# Mutations in a nanobody against a Pseudomonas tetratricopeptide repeat protein

The target is a tetratricopeptide repeat protein from Pseudomonas: MACYPVDADIAAYNDLGFYFAEGGEQHLWAMQIYEKLLDLAPGRIPLQLNVADSLWALGQHDDAKSHYAIYRDAMLTKAPANRIPDRVQLRLK

The starting nanobody, numbered sequentially along its chain, is: DVQLVESGGGSVQAGGSLRLSCAASGRTFSIDIMAWFRQAPGKEREFVVAIFWSTGETSYADSVKGRFTISVDNAKDTVYLQMNSLKPEDTAVYYCAALLDDRPLGRLSGYWGLGTQVTVSS

Co-folded model of the target and the binder:
């Protein structure tokens, strides 16, 4: 498509935040990106998991749990496939 | 609305140096972060270095610390990557990326360049 919707632009921005977090372990940088994304698109399910993972890596476990719970609840409403990573359940306890 | 053009790639012997450039054009006043990533054949794209456009704060991947330096020419909207003490494992396509913060306009966007090849032979 020559013209992308707003969601497509946010997805590209989120992917770069994920590359910072995964490729360089730059969770503080990733969180700066994710906080901007949360301002615009808090309902984006993959964002909630990425935010939770980075907060957990930074030792902010209570904040991470809030985002893991949002992710889990949203994923549990998806009908045919329940592909919740094991770490989500483990970290919620 | 931002185009990124990389240049400066090429072939060099191990221990050598190269300087990559990434020229940005378009809505460059919205640039928040500029970054370099690289991708070797058969591997996933990996982070190399990033710089906050307005403050000059930088963050480097451990594998390039002390060998690579990012810098900015704000007048030309261009970032540079000086790569010294190159090793064969630095061989990759190097991509420039820009993250734009236009939240007052309801937008956050990211753009990738087409990449420039760096080849380091032993």
């Amino acid at each position: 498509m020559a013209c992308y919707p707003v969601d497509a632009d946010i997805a590209a921005y989120n992917d770069l935040g994920f590359y910072f977090a995964e490729g360089g372990e730059q969770h503080l940088w990733a969180m700066q990106i994710y906080e901007k994304l949360l301002d615009l698109a808090p309902g984006r399910i993959p964002l909630q998991l990425n935010v939770a993972d980075s907060l957990w890596a930074l030792g902010q476990h209570d904040d991470a749990k809030s985002h893991y719970a949002i992710y889990r609840d949203a994923m549990l409403t998806k009908a045919p496939a329940n592909r919740i990573p094991d770490r989500v359940q483990l970290r919620l306890k | 609305d931002v185009q990124l053009v990389e240049s400066g790639g090429g072939s060099v012997q191990a221990g050598g140096s190269l300087r990559l450039s990434c020229a940005a054009s378009g809505r460059t006043f919205s640039i928040d972060i500029m970054a370099w990533f690289r991708q070797a054949p058969g591997k996933e794209r990996e982070f190399v270095v990033a710089i906050f456009w307005s403050t000059g704060e930088t963050s480097y991947a451990d594998s390039v610390k002390g060998r690579f330096t990012i810098s900015v020419d704000n007048a030309k909207d261009t970032v540079y990557l000086q790569m010294n003490s190159l090793k064969p494992e630095d061989t990759a396509v190097y991509y420039c990326a820009a993250l734009l913060d236009d939240r007052p306009l309801g937008r956050l966007s990211g753009y990738w360049g087409l990449g420039t090849q760096v080849t380091v032979s032993s």

All structures and binding effects described here are computed, and none has been measured.

## A98P+R103L

It would seem that A98P+R103L leaves predicted affinity far below that of the starting design, the initial reference. In the binder's CDR3, Ala98 has no stable target contact, while Arg103 lies against target Lys36 despite their like charges. Leucine removes that repulsion, yet the candidate cannot be placed reliably on the target. Proline may distort the loop, or arginine may contribute more than its charge suggests.

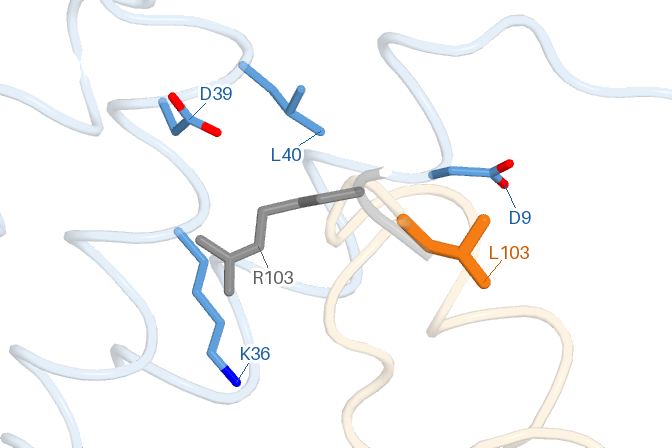
R103L superimposed on the reference pose, with the old side chain gray, the new one orange, and target Asp9, Lys36, Asp39 and Leu40 blue. The close-ups each come from a single predicted structure, whose polar contacts are dashed; the text goes by what most predictions agree on, which may be fewer bonds.

## D32Q+L99K+D101S

The binder with D32Q+L99K+D101S is predicted to bind far less avidly than the reference. Its Asp32 and Asp101 originally form salt bridges with target Lys36, and its Leu99 rests on target Tyr13 and Leu16. No dependable binding mode emerges, plausibly because the mutations remove both acids and put a charge on a nonpolar surface.

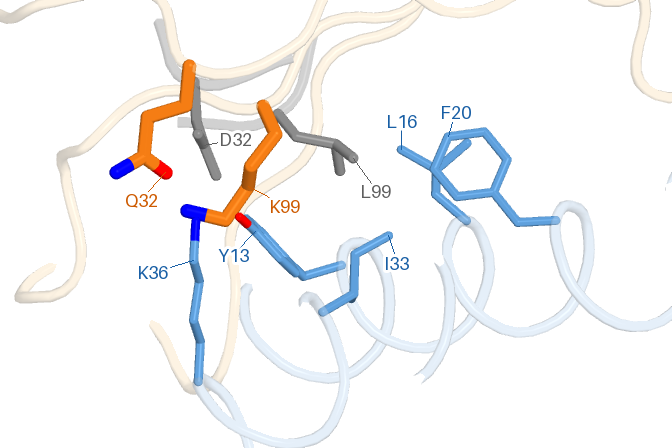
L99K and D32Q overlaid on the reference pose, near target Tyr13, Leu16 and Lys36.

## A50V+L100V

Versus the reference, A50V+L100V is probably the weaker binder, according to the prediction. Ala50 in CDR2 sits against target Phe20 and Trp29, whereas binder Leu100 only grazes target Tyr13. A branched valine may crowd the two rings beside position 50, but the candidate's placement is uncertain and neither mutation is tested alone.

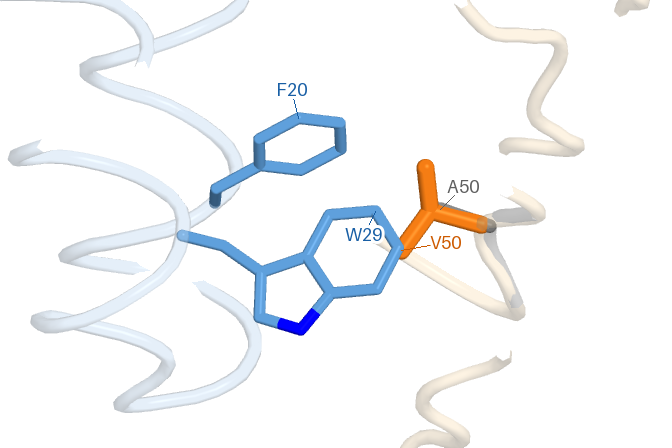
A50V superimposed on the reference pose, beside target Phe20 and Trp29.

## R103Y

One would expect the R103Y candidate to bind more weakly than the reference. Replacing binder Arg103 removes a positive charge beside target Lys36, but leaves no well-defined complex. Since this mutation stands alone, arginine itself appears useful, perhaps because its flexible stem can lie along the lysine while its tip stays near water or target Asp39.

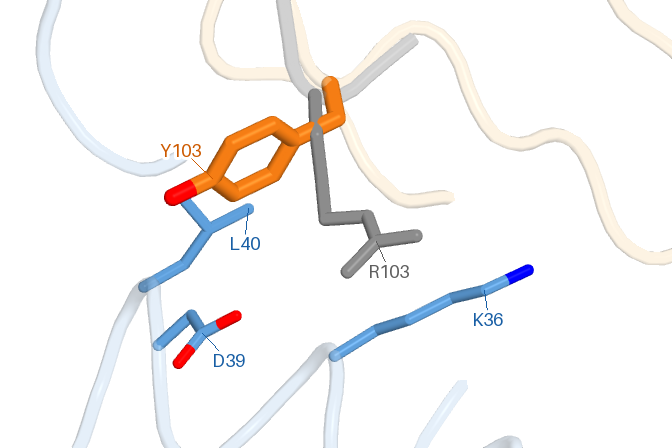
R103Y with target Lys36, Asp39 and Leu40.

## L108I

In silico, the affinity of the L108I candidate declines relative to the reference. Leu108 in CDR3 nestles among target Tyr13, Lys36, Leu37 and Leu40, and with isoleucine the binder finds no convincing orientation. The two side chains share size and hydrophobic character but branch at different carbons, which suggests that this site is sensitive to shape.

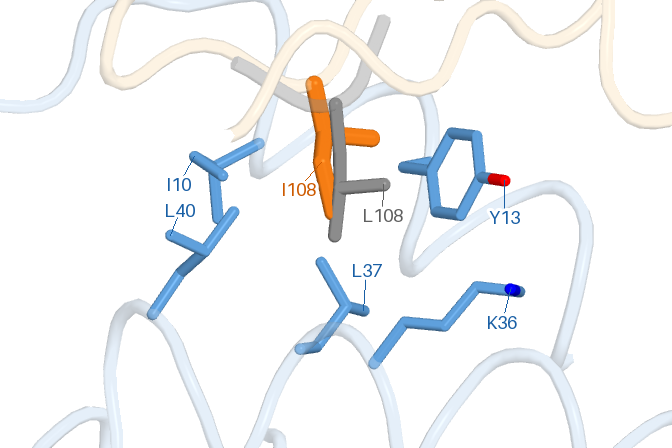
L108I among target Ile10, Tyr13, Lys36, Leu37 and Leu40.

## I33F+L99N

I33F+L99N appears to leave computed affinity lower than that of the reference. Binder Ile33, in CDR1, normally meets the target's own Ile33, and binder Leu99 covers target Tyr13 and Leu16. The new contacts cannot be assigned with confidence. Phenylalanine may be too bulky, or asparagine too polar, for this hydrophobic stretch of the helices.

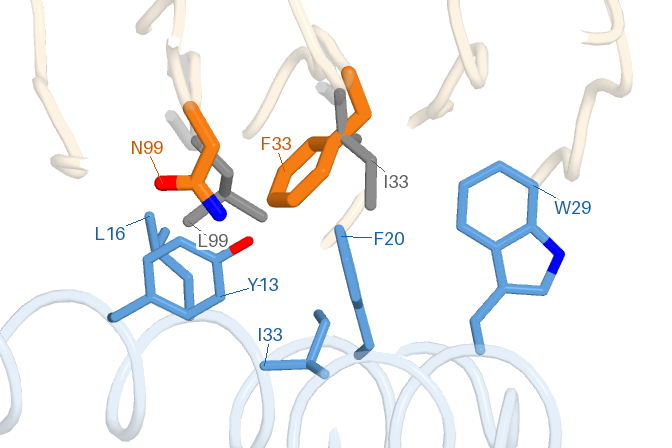
I33F and L99N on the reference pose, with target Tyr13, Leu16, Trp29 and Ile33.

## I51L+A97L+L108Q

With I51L+A97L+L108Q, the binder should, by prediction, bind less avidly than the reference. Binder Ile51 only brushes target Trp29, and binder Ala97 has no persistent contact. A polar glutamine in the largely hydrophobic site of binder Leu108 is therefore a likely cause, although the complex is unresolved and the other mutations could disturb the nanobody's fold.

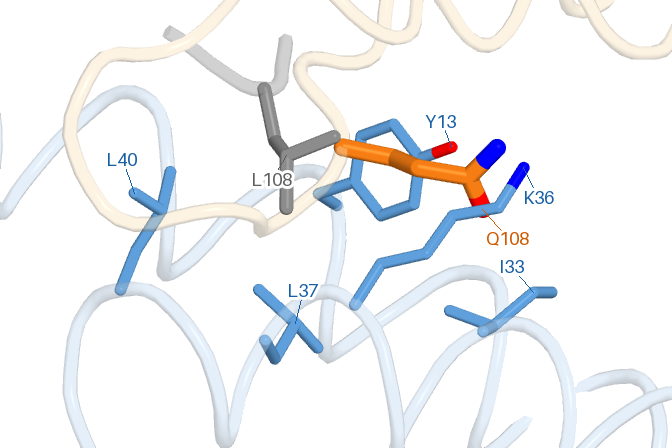
L108Q overlaid on the reference pose, among target Tyr13, Lys36, Leu37 and Leu40.

## L99P+L100P+G110A

Set against the reference, L99P+L100P+G110A is modelled as much the weaker binder. Of these CDR3 residues, only Leu99 makes substantial contact, with target Tyr13 and Leu16; binder Gly110 merely skims target Asp9 and Ala12. Consecutive prolines restrict the backbone and could reshape the loop, which would account for the lack of a credible bound arrangement.

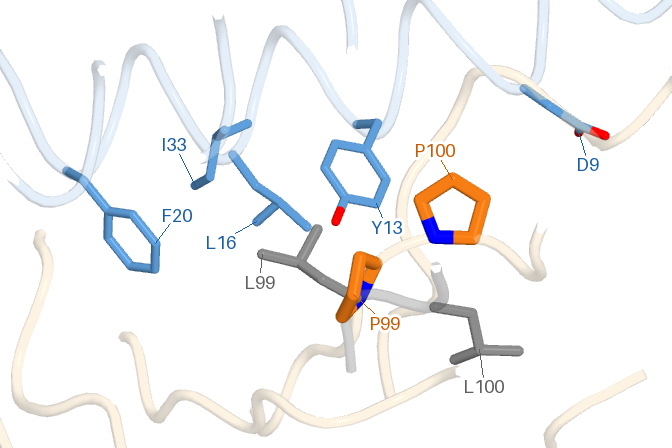
L99P and L100P on the reference pose, near target Tyr13, Leu16 and Ile33.

## F29S+L100F

The F29S+L100F candidate is expected to bind more tightly than the reference, and it becomes the new reference. Binder position 29 has no lasting target contact with either side chain, and binder Phe100 touches target Tyr13 as lightly as leucine does. Elsewhere, framework Phe47 gains a contact with target Gly24. These contacts do not readily explain the gain, and neither mutation can be credited alone.

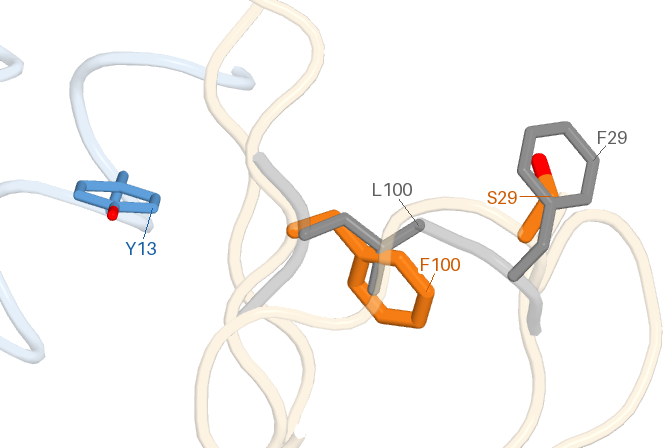
L100F and F29S, shown with target Tyr13.

## L108G+G110A

In silico, L108G+G110A lowers affinity sharply relative to the reference. Glycine removes the side chain with which binder Leu108 fills the space among target Tyr13, Lys36, Leu37 and Leu40. Alanine adds a methyl group where binder Gly110 passes close to the target helix bearing Asp9 and Leu16. No reliable pose remains, conceivably because CDR3 has lost an anchor.

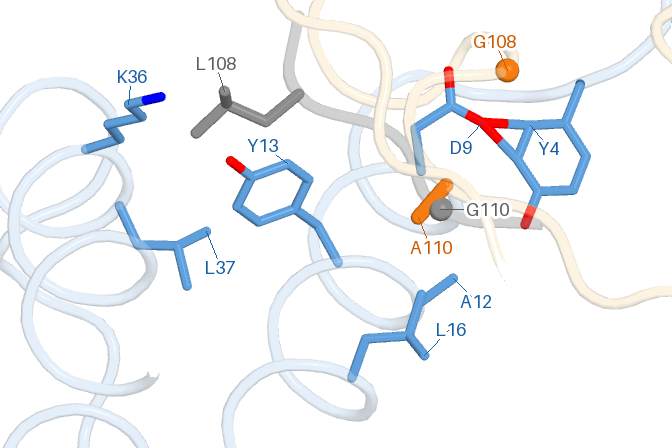
L108G and G110A on the reference pose, with target Asp9, Tyr13, Leu16, Lys36 and Leu37.

## F52Y+L99D+G106K

It would seem that F52Y+L99D+G106K leaves predicted affinity far lower. In the reference, binder Phe52 lies on target Trp29 and Gln32, binder Leu99 contacts target Tyr13, Leu16 and Ile33, and binder Gly106 is peripheral. Burying an aspartate in place of that leucine is likely to be costly, but the candidate's geometry is uncertain and the three effects cannot be separated.

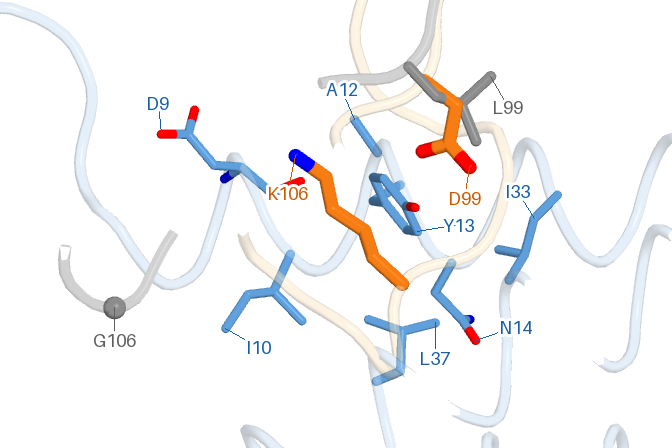
L99D and G106K on the reference pose, near target Asp9, Tyr13, Ile33 and Leu37.

## D32W

The binder with D32W is predicted to bind less avidly than the reference. Asp32 in CDR1 offers a hydrogen bond to target Tyr13 and a salt bridge to target Lys36. Tryptophan instead leans on both, and on target Gln32 and Ile33. Binder Phe100 gains a backbone hydrogen bond to target Tyr13, while binder Phe52 loses touch with target Gln32. Broader packing apparently fails to repay the loss of the charge pair.

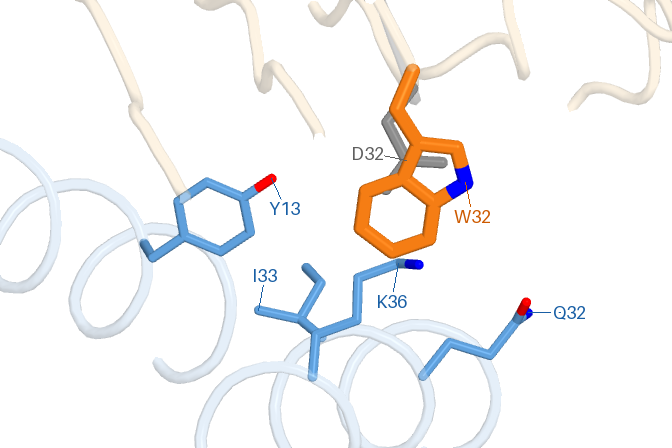
D32W with target Tyr13, Gln32, Ile33 and Lys36.

## E57L

Versus the reference, E57L is probably the weaker binder in the computed comparison. Glutamate and leucine at this CDR2 position both rest against target Trp29. However, binder Ile33 and Ala50 lose their contacts with that ring, and binder Ser109 parts from target Asp9, although binder Arg103 reaches target Leu40. The more hydrophobic residue may thus unsettle its neighbours' fit around the tryptophan.

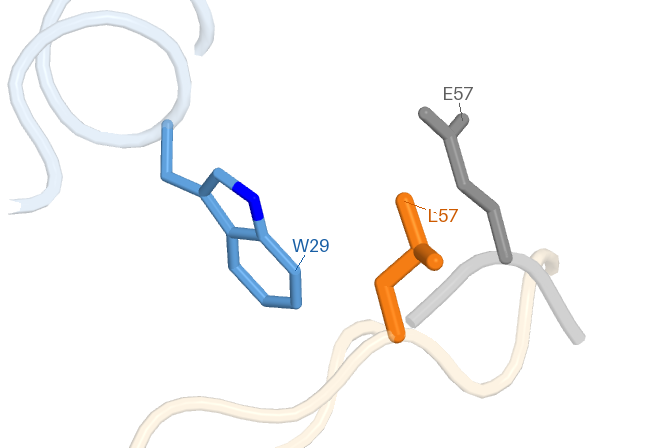
E57L beside target Trp29.

## F52K

One would expect F52K to bind more tightly than the reference, and the mutation is carried forward. Lysine at this CDR2 position keeps the contact with target Trp29 and replaces simple packing against target Gln32 with a hydrogen bond. Binder Ala35 also gains contact with target Phe20. A nonpolar stem with a polar tip seems to suit the adjacent ring and amide well enough to offset the nearby like charge of target Lys36.

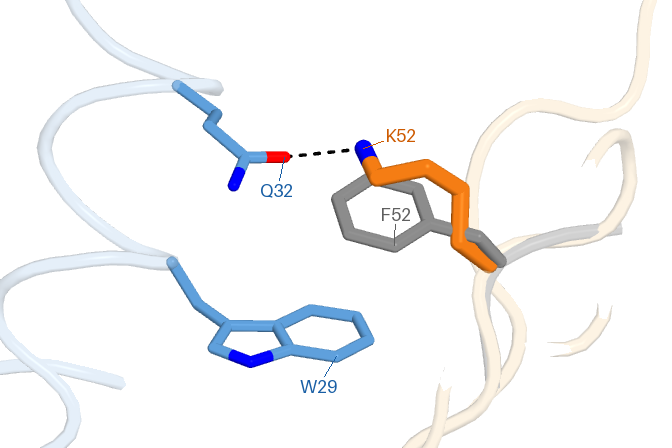
F52K with target Trp29 and Gln32.

## T58A+L99Y+F100L

In silico, the affinity of T58A+L99Y+F100L is about on par with the reference, which is retained. Binder positions 58 and 100 stay marginal to the interface. Binder Tyr99 keeps target Tyr13 and Leu16, exchanges target Ile33 for Ala12, and adds a backbone hydrogen bond to Tyr13, as does binder Asp101. Meanwhile, binder Ile33 trades target Trp29 and Ile33 for Leu16, and binder Ala35 loses target Phe20. Gains and losses plausibly cancel.

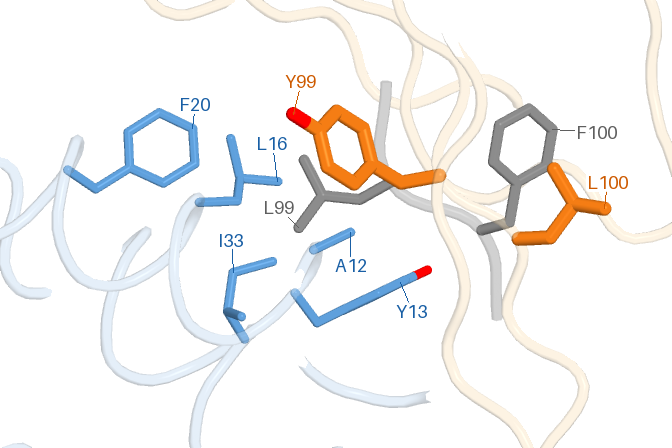
L99Y and F100L with target Ala12, Tyr13, Leu16, Phe20 and Ile33.

## A98Y+S109R+G110S

A98Y+S109R+G110S appears to leave computed affinity higher, and this candidate becomes the reference. Binder Ser110 settles against target Tyr13, which glycine only grazes. Binder Arg109 gives up serine's contact with target Asp9, and binder Tyr98 has no steady partner on the target.

Elsewhere, binder Phe37 and Arg103 gain contacts with target Leu16 and Leu40, respectively. Binder Asp32 loses its hydrogen bond to target Tyr13, and binder Asp101 its salt bridge to target Lys36. The benefit may come from a repacking of CDR3, but cannot be assigned to one mutation.

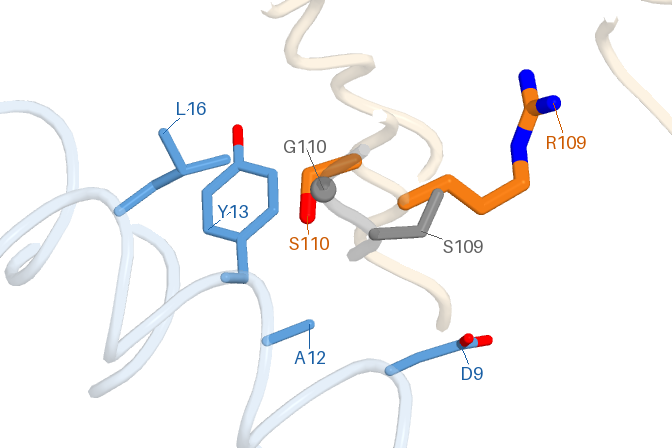
G110S and S109R with target Asp9, Ala12, Tyr13 and Leu16.

## A97E+R103I

With A97E+R103I, the binder is expected to bind far less avidly than the reference. By this stage, binder Arg103 lies along target Lys36 and Leu40 and forms a salt bridge with target Asp39, a bond isoleucine cannot make. Glutamate also introduces a charge where binder Ala97 lightly touches target Leu16. Either change could explain why no clear binding mode is found.

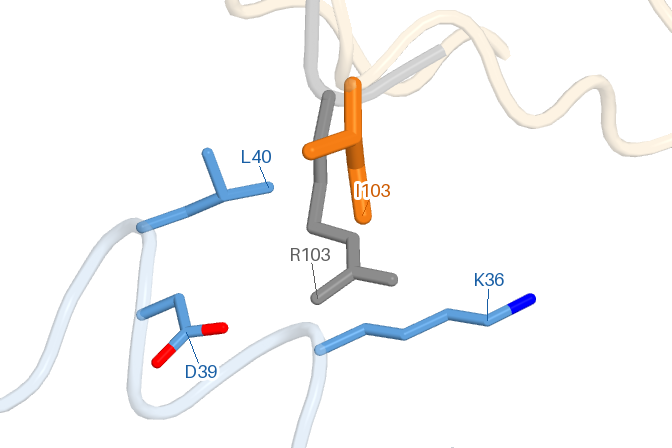
R103I with target Lys36, Asp39 and Leu40.

## L99S+L108R+S110N

Compared with the reference, L99S+L108R+S110N is predicted to be by far the weaker binder. All three original binder residues contact target Tyr13, and the leucines also cover the hydrophobic surface around it. The candidate has no trustworthy placement, probably because a small polar residue and a charged one substitute poorly for those leucines. The part played by asparagine is unknown.

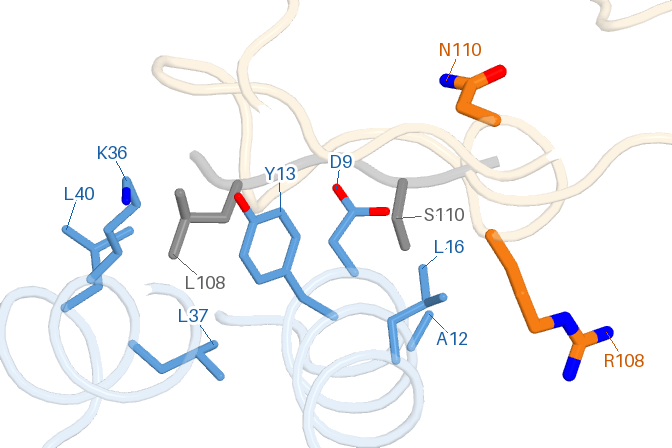
L108R and S110N on the reference pose, with target Asp9, Tyr13, Lys36, Leu37 and Leu40.

## F29S+F52K+A98Y+L100F+S109R+G110S

The best design overall combines F29S+L100F, F52K and A98Y+S109R+G110S. It is predicted to bind far better than the starting nanobody, and its interface is modelled with confidence.

Its sequence is: DVQLVESGGGSVQAGGSLRLSCAASGRTSSIDIMAWFRQAPGKEREFVVAIKWSTGETSYADSVKGRFTISVDNAKDTVYLQMNSLKPEDTAVYYCAYLFDDRPLGRLRSYWGLGTQVTVSS

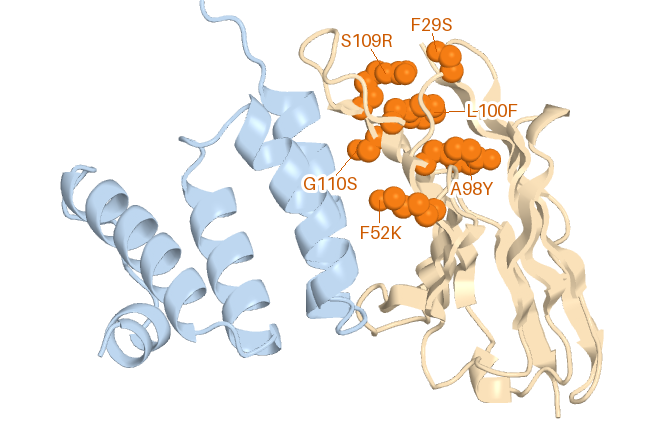
The whole final complex, with the target pale blue, the binder pale orange, and side chains that differ from the start as orange spheres.

## What the target asks of a binder

The predictions favor hydrophobic CDR3 side chains around target Tyr13. Binder position 108, which also meets target Lys36, Leu37 and Leu40, does best with leucine, and even isoleucine falls short. Position 99 suits leucine and appears to tolerate tyrosine, whereas every candidate with a charged residue, a small polar one or proline there fares worse, always alongside other mutations.

Target Tyr19, Phe20 and Trp29 form another nonpolar surface, covered by binder Ile33, Ala35 and Ala50 and by framework Phe37, Phe47 and Trp112, though the framework's role is inferred from contacts alone. Beside target Trp29, the predictions prefer long side chains with polar ends: lysine over phenylalanine at binder position 52, and glutamate over leucine at 57. They also favor keeping binder Asp32 opposite target Lys36, and binder Arg103 within reach of target Asp39. Binder Ser29, Tyr98, Phe100, Ser110 and Arg109 are supported only in the combinations in which they arise.

The changes to avoid, on these predictions, are prolines in CDR3, charges or small side chains in place of the two anchoring leucines, and hydrophobic replacements for the binder's charged residues at positions 32, 57 and 103.